# A nanobody against an Arm DNA-binding domain

The target is an Arm DNA-binding domain-containing protein from Bacteroidales.

Target sequence: MATIKVKFRASSVEMKEGSLYYQVIHNRLARQVHTGYKLFPSEWDAGISEIVMDSGTEGGRRNYLLSVKTALAENLSRLRSIIAQQGCF

Starting nanobody (the binder), numbered sequentially like the target: QVQLQESGGGLVQPGGSLRLSCAASGRTLSTNNASWFRQAPGKEREFVAVALAISRKTFYADSVQGRFTVSRDDAKNTVYLQMNSLKPEDTAVYYCAILVIRGIPGIRLYWGQGTQVTVSS

Backbone model:
Amino acid sequence: MATIKVKFRASSVEMKEGSLYYQVIHNRLARQVHTGYKLFPSEWDAGISEIVMDSGTEGGRRNYLLSVKTALAENLSRLRSIIAQQGCF
Amino acid sequence: QVQLQESGGGLVQPGGSLRLSCAASGRTLSTNNASWFRQAPGKEREFVAVALAISRKTFYADSVQGRFTVSRDDAKNTVYLQMNSLKPEDTAVYYCAILVIRGIPGIRLYWGQGTQVTVSS
Repeated sequence: MATIKVKFRASSVEMKEGSLYYQVIHNRLARQVHTGYKLFPSEWDAGISEIVMDSGTEGGRRNYLLSVKTALAENLSRLRSIIAQQGCF
Repeated sequence: QVQLQESGGGLVQPGGSLRLSCAASGRTLSTNNASWFRQAPGKEREFVAVALAISRKTFYADSVQGRFTVSRDDAKNTVYLQMNSLKPEDTAVYYCAILVIRGIPGIRLYWGQGTQVTVSS
């Protein structure tokens, strides 16, 4: 049974963007696959594993965050379909 | 294995235009999102644009919105970045990236080698 989650790793440098990655667990082995997308820590809610856009998010940055959210959703949907086709249940 | 080859970079004056191409090996583009990133000297690689395979939506970084257009030609397995109204701050090495999803062990982010864009008078 494979599982996939979106994770965020903050930069060790204050005020710098951190990295989004997939965590793929398959046959009890975990792999990390970077997405290339970066977020500020305020744009990620680790408790629900979601991108957050509050009232302080400017229009251009808001468009970026929407693009990342949409791309992640499409990739996750495809990955979950592949898992289902491989008969993991 | 997926190989990505960027081309179309060069030296251009402010206000000029360039068109970048990223040719992918195999038939990898039709089902996978394709992105452009750039890295200026002394800075980290940053997102520029993405062309989604399924919804066919395109998205752009704020700094390039309205000036850059990403497009894809799935038959040619190529993604393009049309860059208009170029500014000196657009100077960077531009990379294409594809997250290839072929199965659970076959998930991998591939990067091209990059193409230099220099905007200078």

All structures and outcomes described here are model-based predictions, and none has been tested experimentally.

## CDR3 and the helix carrying target Arg78

The first design, p.Ile104His + p.Ile107Gln, alters the binder's CDR3, where Ile104 rests on target Ala2, His26 and Ile83, and Ile107 on target Val24, Val33 and Leu79. Judged against the starting design, the first running best, its predicted hold is far looser. No reliable pose emerges, perhaps because polar side chains are costly to bury on this largely nonpolar patch.

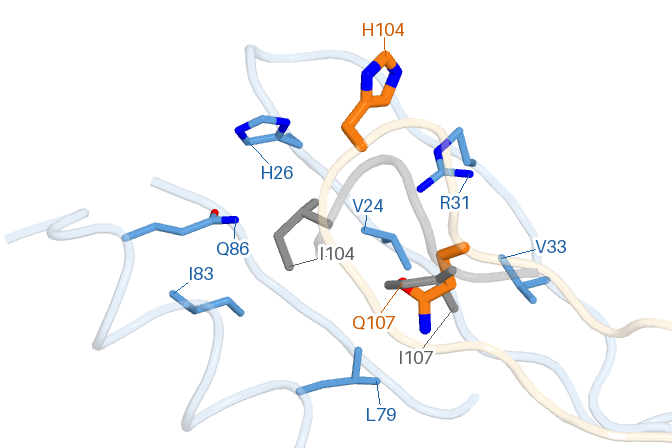
The p.Ile104His + p.Ile107Gln variant overlaid on the earlier pose, with old side chains gray, new ones orange, and target residues such as Val24, His26 and Leu79 blue. These views use one predicted model apiece and draw its polar contacts as dashes; the text counts only contacts that most of the models share.

In p.Thr31Glu + p.Ser55Arg, CDR1 Thr31 gives way, having hydrogen-bonded to target Arg78, as does CDR2 Ser55, which bonds to target Glu74. If these changes are made, the binder is expected to bind about equally well. Both backbone bonds survive, Glu31 forms a salt bridge with Arg78, and Arg55 lies against Glu74. The new interactions may simply offset the lost side-chain hydrogen bonds, and neither change is kept.

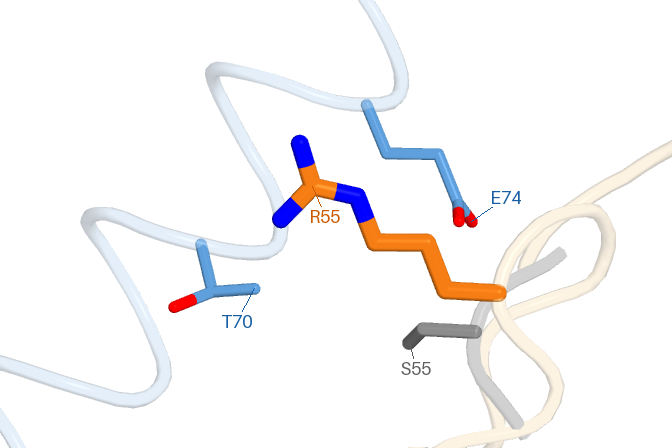
The p.Ser55Arg change beside target Thr70 and Glu74.

The design p.Ile101Leu + p.Ile107Pro revisits position 107 and replaces Ile101, which contacts target Asn75, Arg78 and Leu79 and bonds to Arg78 through its backbone. Its modelled grip is about as tight as before, so the running best stands. Leu101 keeps Arg78 and Leu79 without the bond, while Pro107 meets target Val24, Leu79 and Phe89. Binder Ile104 loses its packing, but binder Arg102 reaches target Ile82 and Gln86, which may compensate.

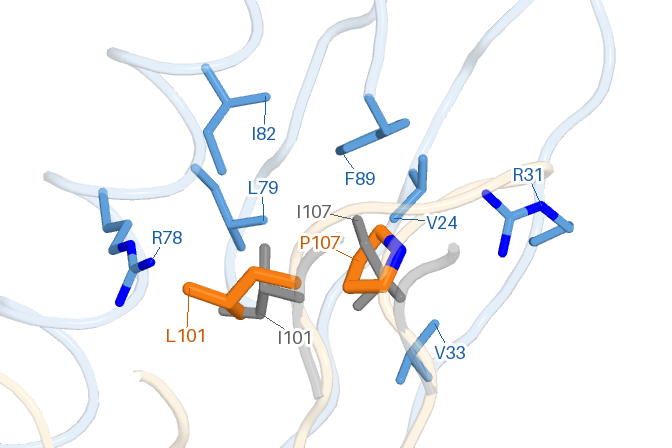
The p.Ile101Leu + p.Ile107Pro changes near target Val24, Arg78, Leu79 and Phe89.

With p.Leu99Trp + p.Ile101Leu + p.Ile104Arg, the changes extend to Leu99, which lies against target Tyr22 and Asn75. Predicted binding goes down sharply, and the binder cannot be placed with confidence. Since Leu101 was tolerated in the previous design, the bulk of Trp99 or the charge of Arg104 is the likelier cause.

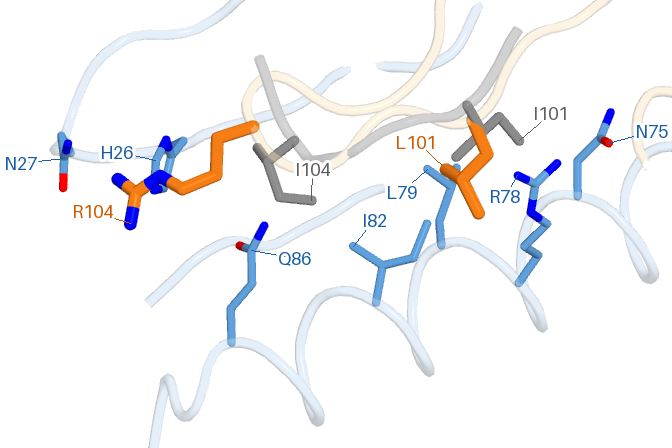
The p.Ile101Leu + p.Ile104Arg changes overlaid on the earlier pose, near target His26, Arg78 and Leu79.

## CDR2 and target Glu74

The design p.Ile54Val + p.Gly103Ser shortens a CDR2 side chain lying on target Glu74 and replaces a CDR3 glycine that grazes target Ile82. Its computed hold is neither firmer nor looser, and it is not retained. Val54 only brushes Glu74, and Ser103 stays marginal, suggesting that the packing of Ile54 contributes little.

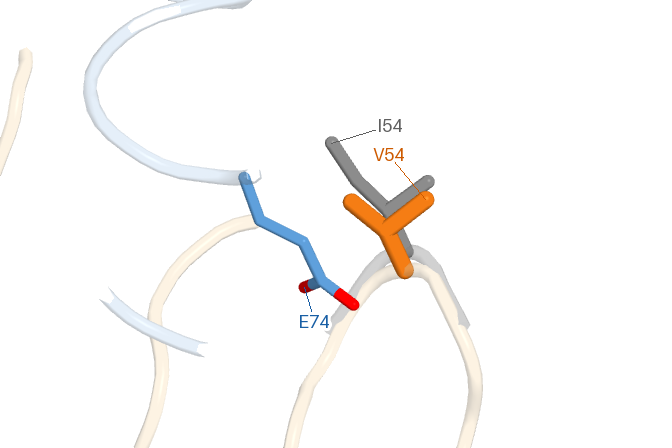
The p.Ile54Val change next to target Glu74.

The pair p.Leu52His + p.Ile54Asn also replaces Leu52, which sits on Thr70, Ala71 and Glu74 of a target helix. With these changes, the binder is predicted to bind worse, and its pose is uncertain. Histidine may fit poorly over the small Ala71, although Asn54 could also contribute.

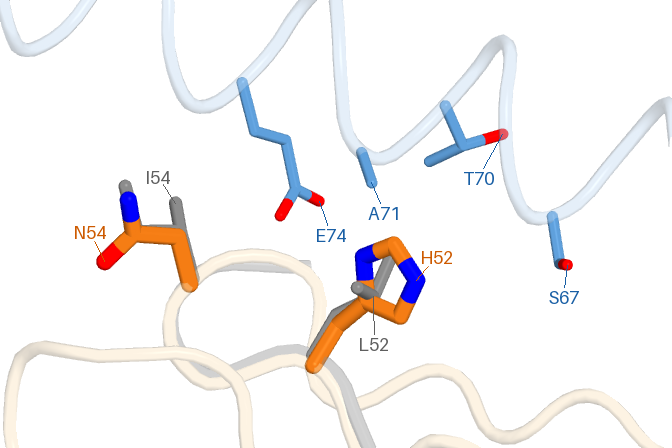
The p.Leu52His + p.Ile54Asn changes facing target Thr70, Ala71 and Glu74.

In p.Leu52Arg + p.Gly106Ser, the same leucine changes along with a CDR3 glycine that has no steady target contact. The predicted grip is much looser than before, with no dependable pose. Arginine might in principle pair with target Glu74, but it plausibly suits the close packing here less well than leucine does. An effect of Ser106 on the loop cannot be excluded.

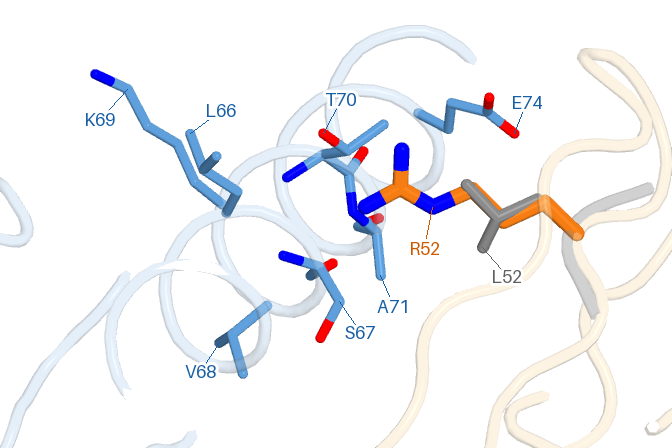
The p.Leu52Arg change overlaid on the earlier pose, near target Thr70, Ala71 and Glu74.

The design p.Thr31Glu + p.Ile54Arg again replaces the threonine bonded to target Arg78 and the isoleucine on target Glu74. Predicted binding goes up, and this becomes the running best. Glu31 keeps its backbone bond and rests on Arg78, while Arg54 makes a backbone bond to Glu74 and also lies along Arg78. Glu31 brought no gain alongside Arg55, so Arg54 or the combination may be responsible, with the acid perhaps tempering repulsion between the arginines.

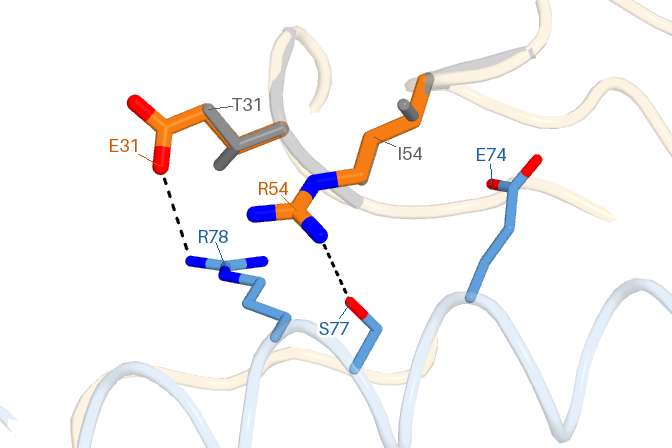
The p.Thr31Glu + p.Ile54Arg changes around target Glu74, Ser77 and Arg78.

## From target Tyr37 to the tip of CDR3

The design p.Ser35Asp + p.Phe59Leu + p.Gly103Asn touches every CDR. Beforehand, Ser35 skims target Tyr37, Phe59 covers target Leu66, Ser67 and Thr70, and Gly103 grazes target Ile82. Judged against the running best, the predicted hold is firmer, and all these changes are carried forward. Asp35 packs and hydrogen-bonds with Tyr37, Leu59 keeps Ser67 and Thr70, and Asn103 remains peripheral. Binder Phe37, Phe47 and Ile104 gain contacts with target Tyr37, Ser67 and Arg31, respectively, while binder Leu52 leaves Thr70. The bond to Tyr37 is an attractive explanation, but no variant isolates it.

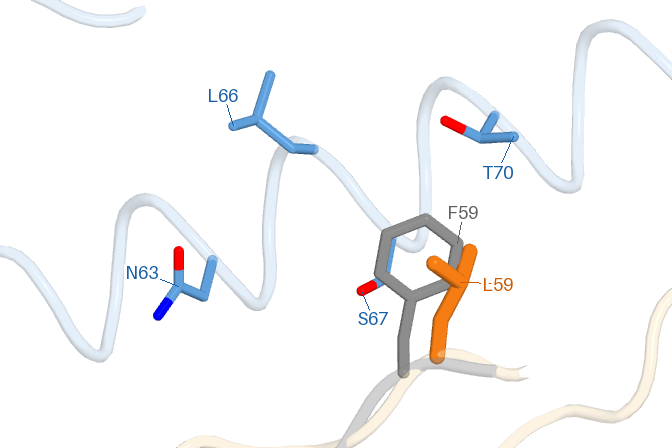
The p.Phe59Leu change beside target Leu66, Ser67 and Thr70.

In p.Leu52His + p.Ile104Thr + p.Ile107Val, the outgoing leucine lies on target Ala71 and Glu74. The isoleucines cover target Ala2, His26, Val33, Leu79, Ile82 and Ile83, and their backbones bond to target Arg31. If these changes are made, the binder is expected to bind far worse. No credible pose is found; the shorter side chains may underfill the nonpolar patch, and His52 has already appeared in a less favorable design.

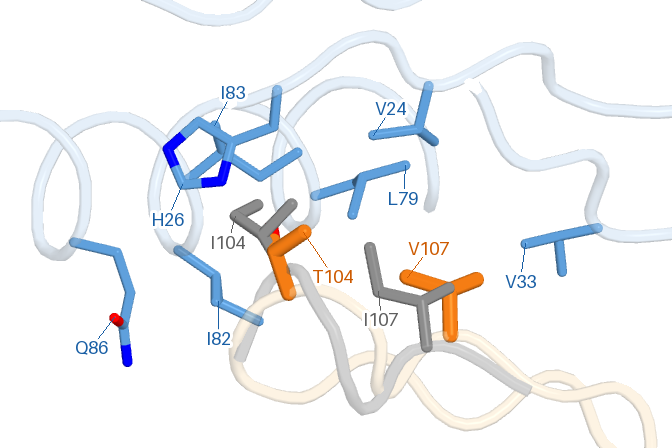
The p.Ile104Thr + p.Ile107Val changes near target His26, Val33, Leu79 and Ile83.

The design p.Val50Lys + p.Leu52Phe + p.Arg54Gly concentrates on CDR2. Val50 brushes target Tyr37, Leu52 rests on target Ala71 and Glu74, and Arg54 bonds to Glu74 while lying close to the like-charged target Arg78. The modelled grip is far looser, and the binder's placement is unresolved. A buried lysine, a crowded ring or a more flexible loop could each be responsible.

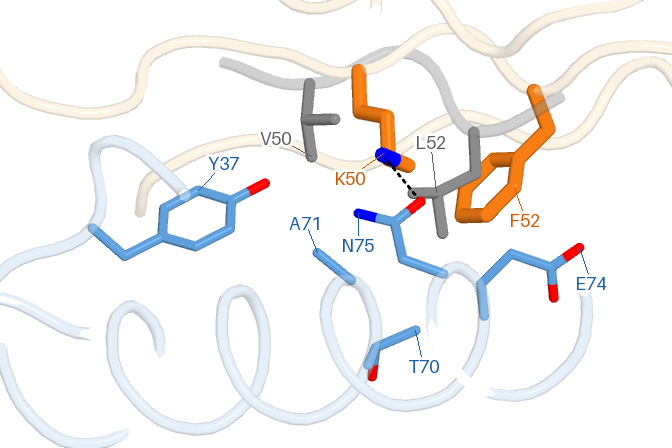
The p.Val50Lys + p.Leu52Phe changes near target Tyr37, Ala71 and Glu74.

The pair p.Glu31Lys + p.Leu52Phe repeats the phenylalanine and reverses the charge of Glu31, which in the running best forms a salt bridge with target Arg78. Computed binding drops steeply, without a trustworthy pose. Lys31 would add positive charge near both Arg78 and binder Arg54, and Phe52 may again be too bulky.

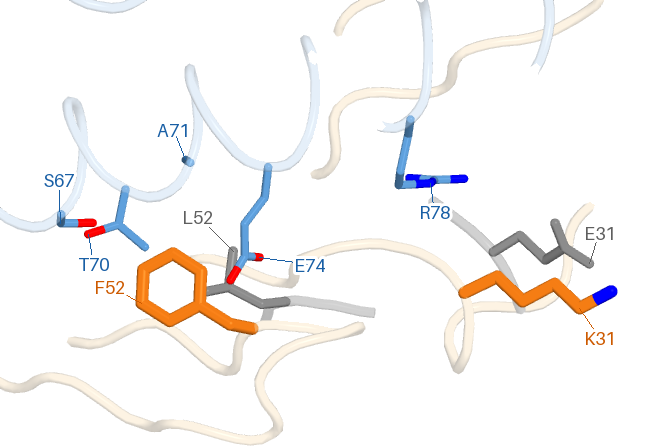
The p.Glu31Lys + p.Leu52Phe changes with target Ala71, Glu74 and Arg78.

With p.Glu31Met + p.Leu59Ala + p.Ile104Tyr, the same glutamate is replaced, together with the leucine on target Ser67 and Thr70 and the isoleucine on target Ala2, His26, Ile82 and Ile83. The predicted hold is much looser. Met31 retains only the backbone bond, and Ala59 scarcely reaches the helix. Tyr104 hydrogen-bonds to His26 and meets target Phe89, but leaves Ile82 and Ile83, while binder Phe37 and Phe47 also lose contacts. The new bonding apparently cannot repay the lost packing and charge pairing.

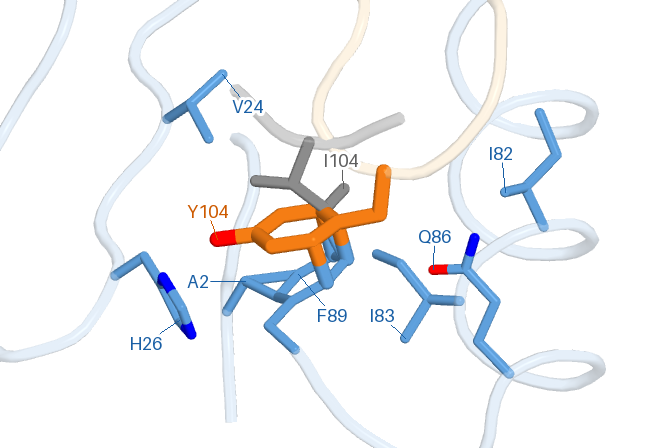
The p.Ile104Tyr change among target Ala2, His26, Ile83 and Phe89.

## CDR1 and the flanks of the interface

The design p.Asn32Glu + p.Asn103Val replaces one asparagine hydrogen-bonded to target Arg78 and another that skims target Ile82 and Gln86. With these changes, the binder is predicted to bind far worse. Glu32 does form a salt bridge with Arg78, and Val103 packs against Gln86. However, binder Ile101 and Ile104 lose their backbone bonds to target Arg78 and Arg31, and Ile104 leaves Ile82. Either change may have unsettled CDR3.

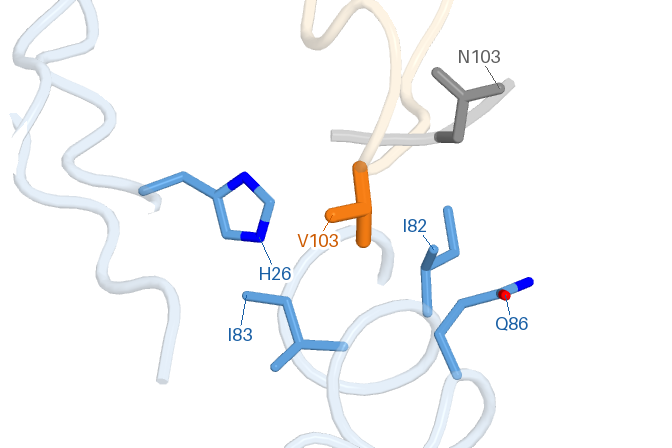
The p.Asn103Val change near target Ile82, Ile83 and Gln86.

In p.Ser55Asn + p.Leu109Asn, the outgoing serine bonds to target Glu74 through backbone and side chain, and the leucine rests on target His34 and Thr35. The expected grip is much looser than before, and no convincing pose results. Because position 55 accepted arginine earlier, the loss of nonpolar packing at 109 is the stronger suspect.

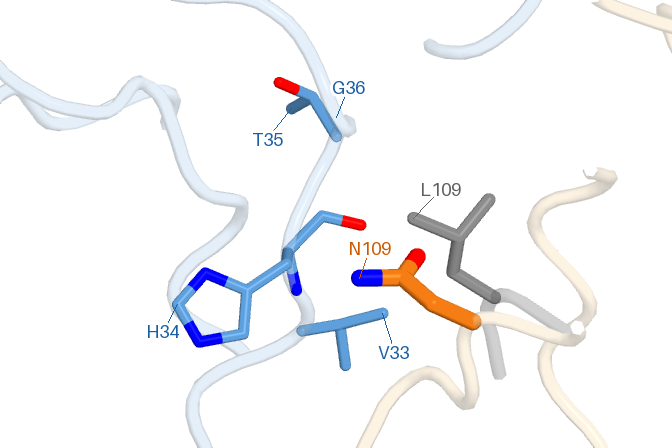
The p.Leu109Asn change overlaid on the earlier pose, beside target His34 and Thr35.

The pair p.Asn32Asp + p.Leu59Asp puts acids in place of the asparagine bonded to target Arg78 and the leucine on target Ser67 and Thr70. Predicted binding falls sharply, leaving the pose in doubt. Asp59 would be costly to shield from water, and both acids tried at position 32 now belong to unfavorable designs, despite the nearby arginine.

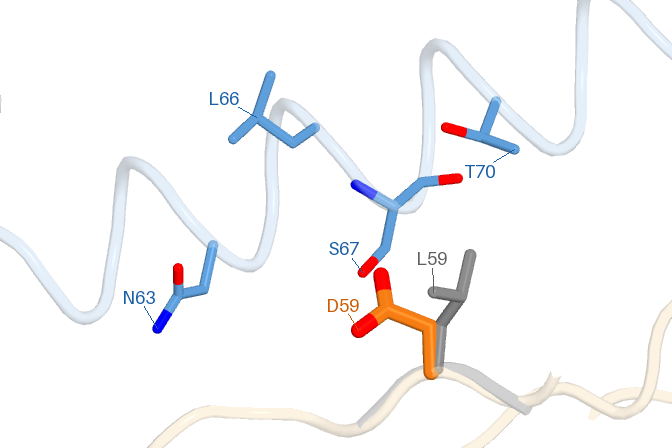
The p.Leu59Asp change overlaid on the earlier pose, near target Ser67 and Thr70.

The design p.Glu31Lys + p.Asp35Tyr removes the acids paired with target Arg78 and Tyr37. Judged against the running best, its computed hold is far looser, with no well-defined pose. Repulsion at position 31 and crowding by a large ring at 35 are both plausible.

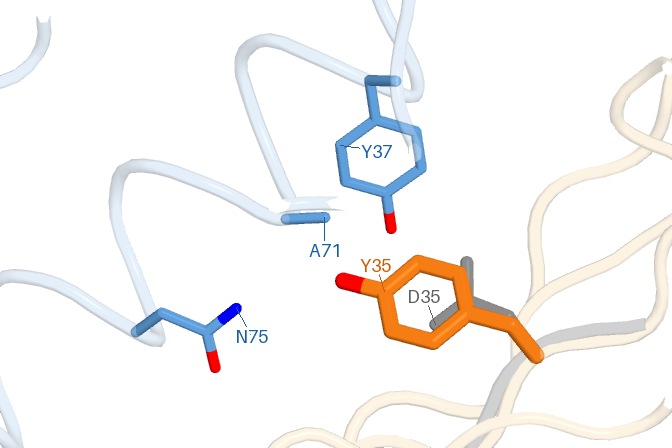
The p.Asp35Tyr change overlaid on the earlier pose, near target Tyr37, Ala71 and Asn75.

## The edges of CDR1 and CDR3

In p.Thr28Ile + p.Gly106Asp, the threonine has no steady target contact and the glycine just brushes target Arg31. If these changes are made, the binder is expected to bind better, and the design becomes the running best. Neither new residue touches the target consistently. Binder Asp62 gains packing with target Asn63, but binder Leu99 and Ile104 lose some contacts. The contacts do not explain the gain; loop shape or longer-range electrostatics may contribute.

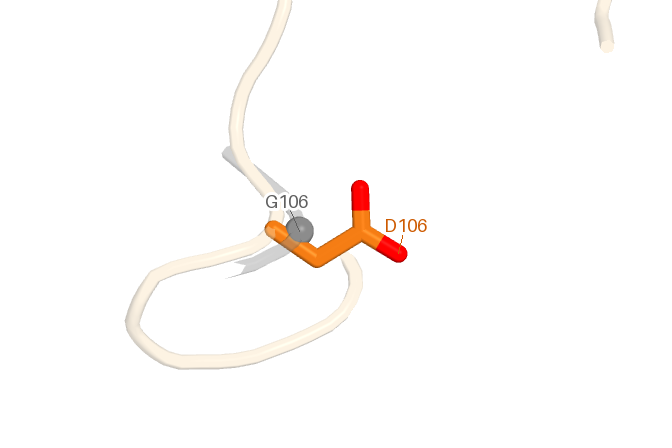
The p.Gly106Asp change, with no target residue close enough to be drawn.

The design p.Ile107Leu + p.Leu109Tyr replaces the isoleucine on target Val33 and Leu79 and the leucine on target His34. Its predicted grip is looser than before. Leu107 keeps Leu79 and bonds through its backbone to target Arg31, while Tyr109 spreads over Val33, His34 and Thr35. Elsewhere, binder Asp35, Phe47 and Asp62 lose interactions with target Tyr37, Ser67 and Asn63, suggesting that the local gains shift the rest of the binder.

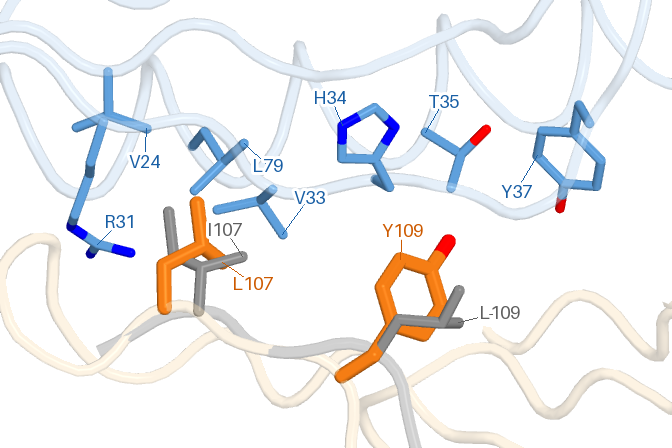
The p.Ile107Leu + p.Leu109Tyr changes near target Val33, His34, Thr35 and Leu79.

## What the target wants from a binder

The best design overall carries p.Thr28Ile + p.Thr31Glu + p.Ser35Asp + p.Ile54Arg + p.Phe59Leu + p.Gly103Asn + p.Gly106Asp. It is predicted to bind far better than the starting design, and its interface is modelled with confidence.

Final sequence: QVQLQESGGGLVQPGGSLRLSCAASGRILSENNADWFRQAPGKEREFVAVALARSRKTLYADSVQGRFTVSRDDAKNTVYLQMNSLKPEDTAVYYCAILVIRNIPDIRLYWGQGTQVTVSS

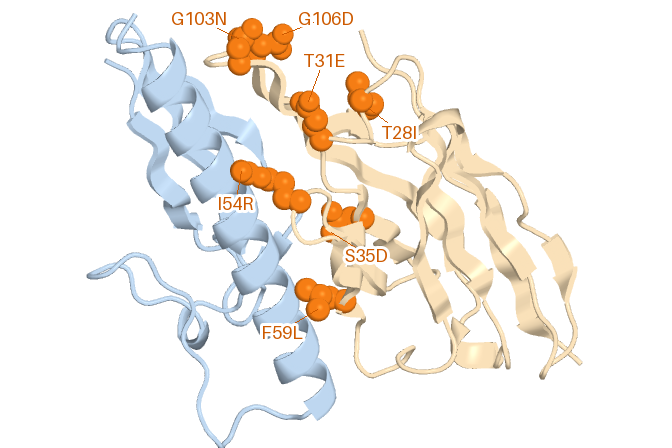
The final complex, with the target pale blue, the binder pale orange and the side chains that differ from the start as orange spheres.

Because changes always came in groups, preferences at single positions remain inferences. The predictions favor an aliphatic CDR3, with Leu99 on target Tyr22, Ile101 and Ile107 around target Leu79, Ile104 on target His26 and Ile83, and Leu109 on target His34. Some nonpolar rearrangement is tolerated, as with Leu101 and Pro107 together. They also favor leucines at binder positions 52 and 59, against the target helix running through Ser67 and Ala71.

Polar interactions complete the modelled interface. The predictions favor binder Glu31, Asn32 and Arg54 around target Arg78, Ser55 at target Glu74, and Asp35 at target Tyr37. Binder Asn33 bonds to target Asn75, framework Phe37 and Phe47 enclose Tyr37, and framework Glu44 pairs with target Lys16, although alternatives at these positions are untested.

The predictions argue against polar, charged or aromatic replacements at binder positions 52, 104 and 109, and against alanine or aspartate at 59, lysine at 31 and acids at 32. Above all, they disfavor buying a new local contact at the cost of packing and backbone bonds elsewhere in the interface.